# Side-chain substitutions in a nanobody against a PPOX class F420-dependent enzyme

The nanobody covers a surface where a stretch of aromatic and aliphatic side chains lies beside a patch of strands and basic residues. The target is a bacterial PPOX class F420-dependent enzyme, or possibly one domain of it. All structures and binding outcomes described here are predicted by computation, and none comes from an experiment.

Target sequence: MPVNKSVPDSHKHILENGVFAFMSTIRASDQLISTNPVGYDWDGETLRISTLKSRVKYRNLQQDPRVTVCVLDARSPTRYVEIRGRAVLEDDPGGALNKKMFREKMGYEFDLDEPGAERVIVTIVPEQVSTPTLYGGRLDHVGDPAGGEKP

Starting nanobody: QVQLVESGGGLVQAGGSLRLSCAASGRTSSIDAMGWFRQAPGKERDIVAAILLKQGKIYYADSVKGRFTISRDNAKNTVYLQMNSLKPEDTAVYYCNAVSSNGDLDLWLYSWGQGTQVTVSS

Computed backbone of the complex, before any changes:
């Protein structure tokens, strides 16, 4: 059975309406999982994150590009999209993605970064997308990765 | 969380002045910017003025430049909008807004007040 490698159309609204993603990376220092909330950009196909080179998550992804992001449905936190994959890192020296995200939300542009800040675009390349079924089933089969998600 | 309370709205004749206040409470140390937006009936909410609290950089919409002044009270986490030479076109609900990083520049959070009505009669 093929692994689901894209967000299904039925769940794209969760990403379109979401406030932030929980992003998990593998810590370079001890190999434990680090999870924190981040803003994201969703263009209908690709999820991207703007971060700073000074942040630990950048070093984590340089060492191990494995990443998971989880976005909750803004209307019901029991619905979500989980994307497991790998990060592709691209320099963004003008912070263009961060500024785009701010402008889309606020209608004007400030540069909120300190002088000398160095931005990076983190593009999530999906390897497995999970959109679990939360109603009616009590989720008896959710823990079986061979079964995948049930729409 | 950050809570925002606007005050100072009201009815004023064209050419008059009003001063709006927005007091922030809660986790105010994380606020990076505050500003004012307005929404006239049947229109989208639109930026009026904003201030970056650490650096003091200020933005004004073209329609209010020279007439409106945004300022802050450092001691009280309060921003003001002094509105002079008011026109009927300034009639709107005015909303205070705060942008905070919560200490993390990878995530921006946006807080809104409930709004205060400004009505400018001709």
């Amino acid at each position: 059975m093929p692994v689901n490698k894209s967000v299904p159309d039925s769940h794209k609204h969760i990403l379109e309406n979401g406030v932030f993603a929980f992003m998990s990376t593998i810590r370079a220092s001890d190999q434990l999982i680090s999870t924190n909330p981040v803003g994201y950009d969703w263009d209908g196909e690709t999820l991207r994150i703007s971060t700073l080179k000074s942040r630990v998550k950048y070093r984590n992804l340089q060492q191990d590009p494995r990443v998971t992001v989880c976005v909750l449905d803004a209307r019901s936190p029991t619905r979500y999209v989980e994307i497991r994959g790998r990060a592709v890192l691209e320099d963004d020296p003008g912070g263009a993605l961060n500024k785009k995200m701010f402008r889309e939300k606020m209608g004007y542009e400030f540069d909120l970064d300190e002088p000398g800040a160095e931005r990076v675009i983190v593009t999530i390349v999906p390897e497995q997308v999970s959109t679990p079924t939360l109603y009616g089933g009590r989720l008896d089969h959710v823990g079986d990765p061979a079964g995948g998600e049930k729409p | 969380q950050v809570q925002l309370v606007e005050s100072g709205g009201g009815l004023v004749q064209a050419g008059g002045s009003l001063r709006l206040s927005c007091a922030a409470s809660g986790r105010t140390s994380s606020i990076d910017a505050m500003g004012w937006f307005r929404q006239a009936p049947g229109k989208e909410r639109d930026i009026v003025a904003a201030i970056l609290l650490k650096q003091g950089k200020i933005y004004y919409a073209d329609s209010v430049k020279g007439r409106f002044t945004i300022s802050r009270d450092n001691a009280k986490n309060t921003v003001y909008l002094q509105m002079n030479s008011l026109k009927p076109e300034d009639t709107a609900v005015y909303y205070c807004n705060a942008v905070s990083s919560n200490g993390d520049l990878d995530l921006w959070l946006y807080s809104w007040g409930q709004g205060t009505q400004v009505t400018v009669s001709s």

Residues are numbered sequentially along each chain, without an antibody numbering scheme. At the start, the binder's framework and CDR2 cover target Y108 and F110, while CDR3 reaches target P37, V38, R55 and K57. Every substitution is in the binder, and each variant is compared with its parent, the best design up to that point.

1. L52Q, in CDR2, is predicted to improve binding. The leucine lies against target F110 and L112. Glutamine keeps both contacts and adds a hydrogen bond to the backbone of target L112, so it probably helps by combining packing with a polar tip. Binder A33, Q55 and K57 also gain contacts with target L112, P115 and F110, respectively. This variant becomes the parent.

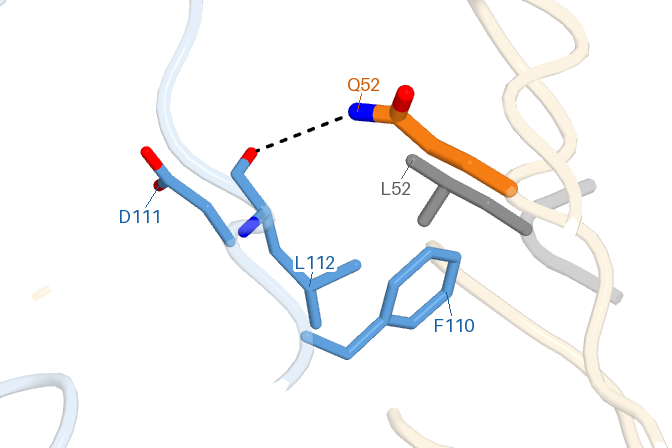
L52Q beside target F110, D111 and L112, with the old side chain in gray, the new one in orange and target residues in blue. These views use one predicted model apiece and draw its polar contacts as dashes; the text counts only contacts that most of the models share.

2. G103K, in CDR3, leaves predicted binding about the same. Glycine and lysine both hydrogen-bond to target R55 through the binder backbone, which may explain why the added side chain matters little. Minor gains and losses occur elsewhere, and the parent is retained.

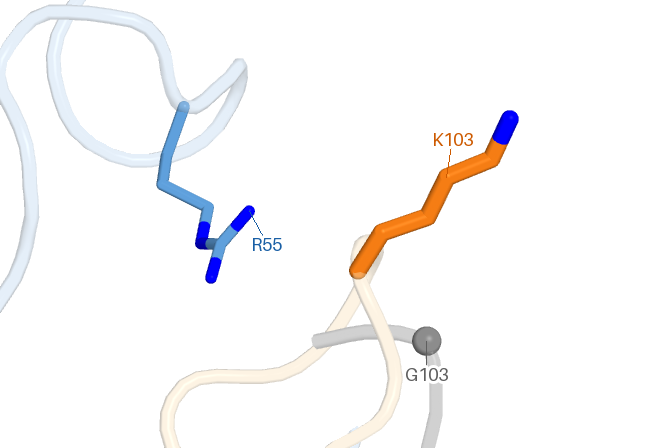
G103K near target R55.

3. With I58T, in CDR2, predicted binding is essentially unchanged. Isoleucine and threonine each only graze target F110, so a smaller, more polar side chain has little interaction to disturb. The substitution is not carried forward.

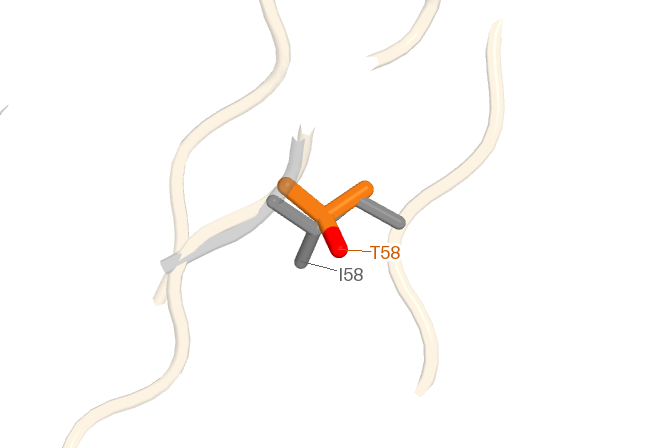
I58T, with no target residue near enough to be shown.

4. The CDR2 variant combining A50P, K57Y and Y59F is predicted to bind more weakly. Proline preserves the alanine's contacts with target Y108 and F110. However, binder Y57 only brushes target F110, where the lysine packed, and F59 loses the tyrosine's steady contact with both rings. Poorer coverage of these aromatics is a plausible cause, though the three effects cannot be separated. The parent stays.

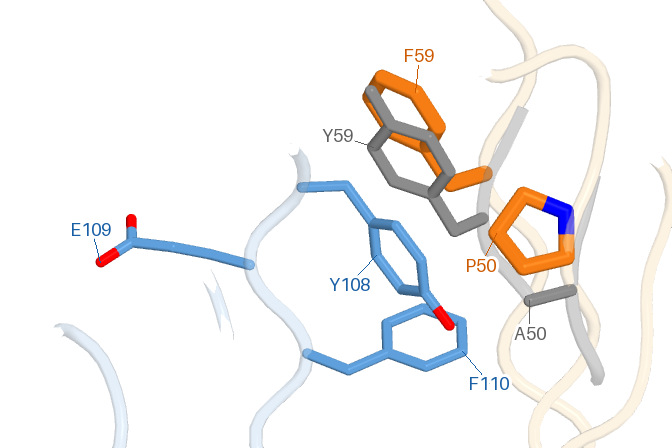
A50P and Y59F beside target Y108, E109 and F110.

5. Together, D104Y, D106R and W108L in CDR3 are predicted to impair binding. In the parent, binder D104 forms salt bridges with target R55 and K57. Binder D106 pairs with target K57, hydrogen-bonds to T51 and makes a backbone-to-backbone bond with G39. The new tyrosine has no steady contact, the arginine brings positive charge close to target R55 and K57, and the leucine largely gives up the tryptophan's packing on target L112. Replacing attraction with repulsion probably contributes, and the variant is set aside.

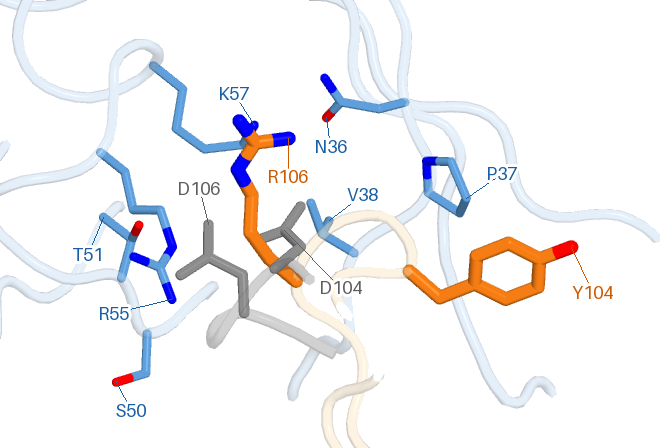
D106R and D104Y near target V38, T51, R55 and K57.

6. I51V and Y59Q in CDR2, with D106L in CDR3, are predicted to diminish binding greatly. Binder position 51 remains marginal, and Q59 keeps contact with target F110 but not Y108. The pose shifts: binder L106 lies against target F102, K105 and M106, away from the aspartate's polar partners, while the backbone of binder D104 takes over the bond to target G39. Losing the aspartate may let the loop slip, but this is not tested alone. The parent is kept.

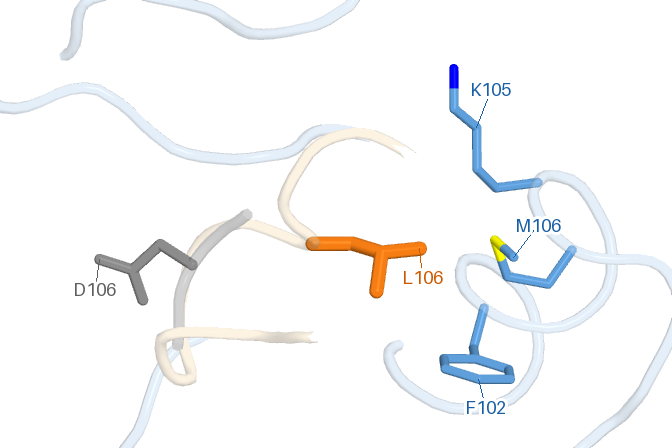
D106L with target F102, K105 and M106, the old binder superimposed on the new pose.

7. I51F, in CDR2, makes no appreciable difference to predicted binding. Like isoleucine and valine, phenylalanine scarcely reaches target F110, which suggests that this position is peripheral. The parent is unchanged.

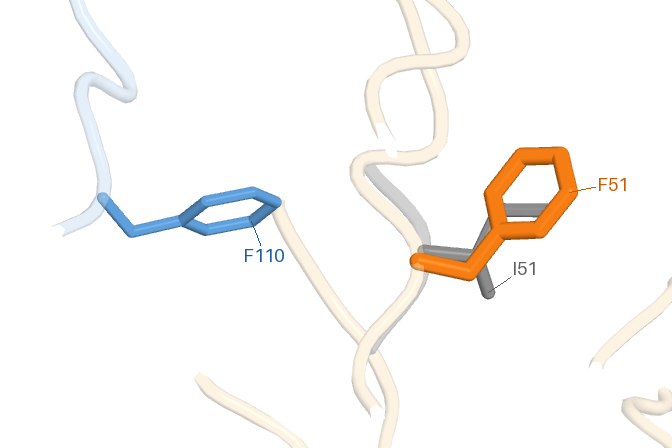
I51F near target F110.

8. A33F, in CDR1, is predicted to weaken binding. Alanine touches target L112, whereas phenylalanine reaches F102 and F110 as well. Yet binder V99 loses target F102, binder K54 loses its salt bridge with target E114, and binder Q55 leaves target P115. The ring appears to make its contacts at its neighbors' expense, and alanine is retained.

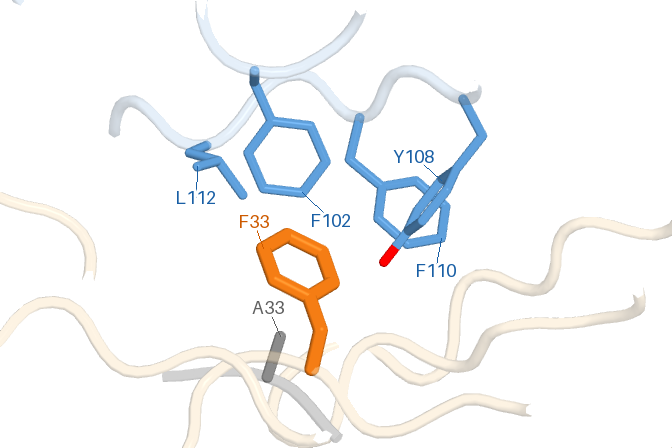
A33F among target F102, Y108, F110 and L112.

9. A variant carrying A33N in CDR1 with V99F and L107W in CDR3 is predicted to bind more weakly. Asparagine makes only glancing contact where alanine packed on target L112, and phenylalanine keeps the valine's partners, target F102 and L112. In a shifted pose, binder W107 leaves the leucine's site on target P37 and V38, hydrogen-bonding to N98 and packing on M101, F102, K105 and L112. Binder L105 loses its hold on target L52 and R119. The added bulk may displace CDR3, and none of these substitutions is kept.

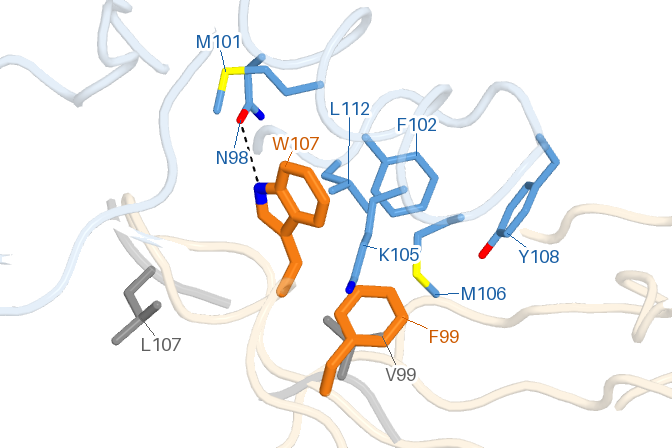
L107W and V99F near target N98, M101, F102, K105 and L112, the old binder superimposed on the new pose.

10. A33G in CDR1, with D104E and D106H in CDR3, is predicted to impair binding. Glycine loses most of the alanine's contact with target L112. Glutamate keeps the salt bridge with target R55 but not K57, and histidine merely skims target S50 and R119 in place of the aspartate's network. Binder L105 and L107 also lose contacts. One acid in this loop may be insufficient, although the glycine could share responsibility. The parent stands.

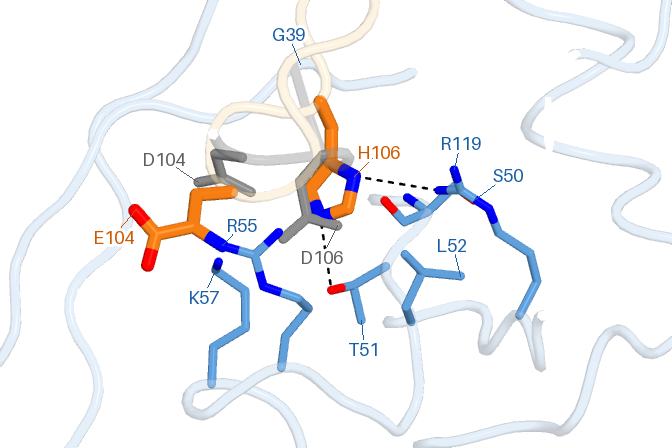
D106H and D104E near target S50, T51, R55, K57 and R119.

11. V99W, in CDR3, is predicted to diminish binding sharply. Tryptophan keeps the valine's contacts with target F102 and L112 and adds M106. Farther along the loop, binder D104 loses its salt bridge with target K57 and binder L105 leaves target L52, though other contacts form. A large ring here probably disturbs the seating of CDR3, consistent with the variant containing V99F. Valine stays.

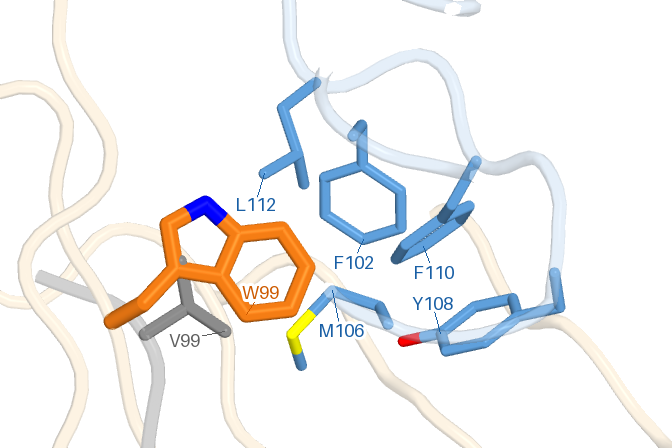
V99W among target F102, M106, Y108, F110 and L112.

12. Weaker binding is predicted for Q55L in CDR2 combined with D104L and D106Y in CDR3. Binder position 55 still touches target P115. Binder L104 has no steady partner, and Y106 rests on target R55 without the aspartate's hydrogen bonds or salt bridge. Binder L105 also loses target L52 and R119. Uncharged side chains seem a poor match for this basic patch, and the parent is retained.

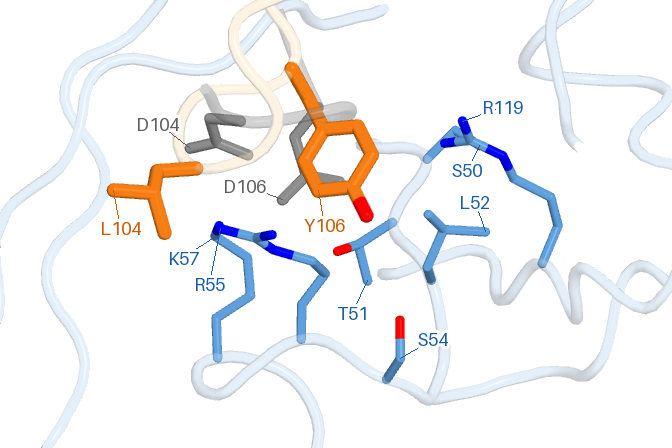
D106Y and D104L near target T51, L52, R55, K57 and R119.

13. Y110N, in CDR3, is predicted to bind about as tightly as the parent. Tyrosine lies against target K105 and M106, while asparagine keeps only M106. Binder W108 gains target M101 and F102 as binder V99 loses packing, so the changes may offset one another. The substitution is not adopted.

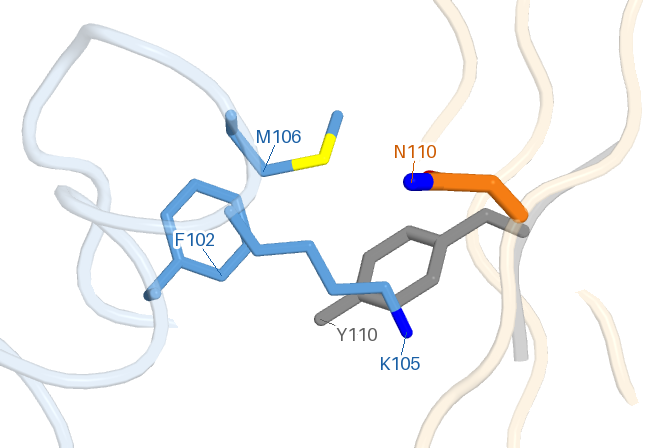
Y110N beside target F102, K105 and M106.

14. Q52W in CDR2, with N97Y and L107D in CDR3, is predicted to impair binding severely. No reliable pose emerges, so the new contacts cannot explain the result. In the parent, binder N97 hardly meets target M106, but Q52 supplies packing and a hydrogen bond, and L107 covers target P37 and V38. Removing that bond or placing a charge on a nonpolar site could each be costly. The parent remains.

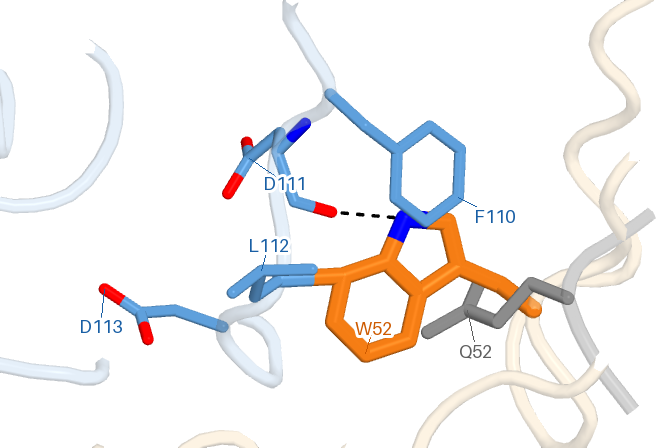
Q52W with target F110, D111, L112 and D113.

15. D32K in CDR1, with L105V and L107Y in CDR3, is predicted to boost binding. The aspartate has no steady contact, whereas lysine forms a salt bridge with target E114. Valine preserves the leucine's packing on target L52 and backbone bond to R119. Tyrosine covers target F20 as well as P37 and V38, staying at the site that W107 left. The new charge pair and broader packing are both plausible contributors, but neither is isolated. All three substitutions are carried forward.

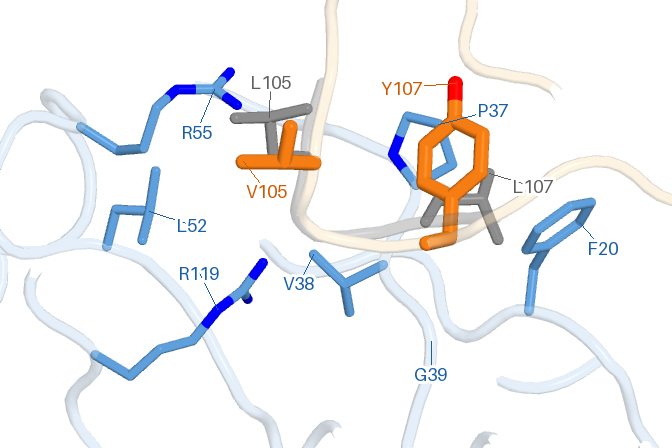
L107Y and L105V near target F20, P37, V38, L52 and R119.

The best design is variant 15, which carries D32K, L52Q, L105V and L107Y. It is predicted to bind much more tightly than the starting nanobody, with a confidently modelled interface.

Final nanobody: QVQLVESGGGLVQAGGSLRLSCAASGRTSSIKAMGWFRQAPGKERDIVAAIQLKQGKIYYADSVKGRFTISRDNAKNTVYLQMNSLKPEDTAVYYCNAVSSNGDVDYWLYSWGQGTQVTVSS

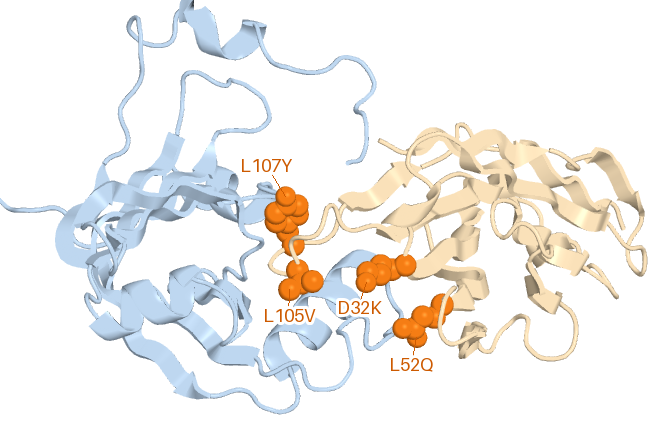
The final complex, with the target in pale blue, the binder in pale orange and side chains that differ from the start as orange spheres.

The predictions favor a binder that meets the target's basic R55 and K57 with aspartates at 104 and 106. Every variant replacing binder D106 fares worse, although each carries other substitutions. On either side of D106, they favor an aliphatic residue at 105 against target L52 and, in the best combination, tyrosine at 107 over target F20, P37 and V38.

Target Y108 and F110 are covered by binder F37, I47, A50 and Y59. Nearby, the predictions favor glutamine at binder 52, which packs while bonding to the target backbone, and the best design pairs lysines at 32 and 54 with target E114. Binder positions 51, 58, 103 and 110 tolerate the single substitutions tried. The changes to avoid are large rings at binder 33 and 99, loss of the CDR3 acids, and positive charge at binder 106.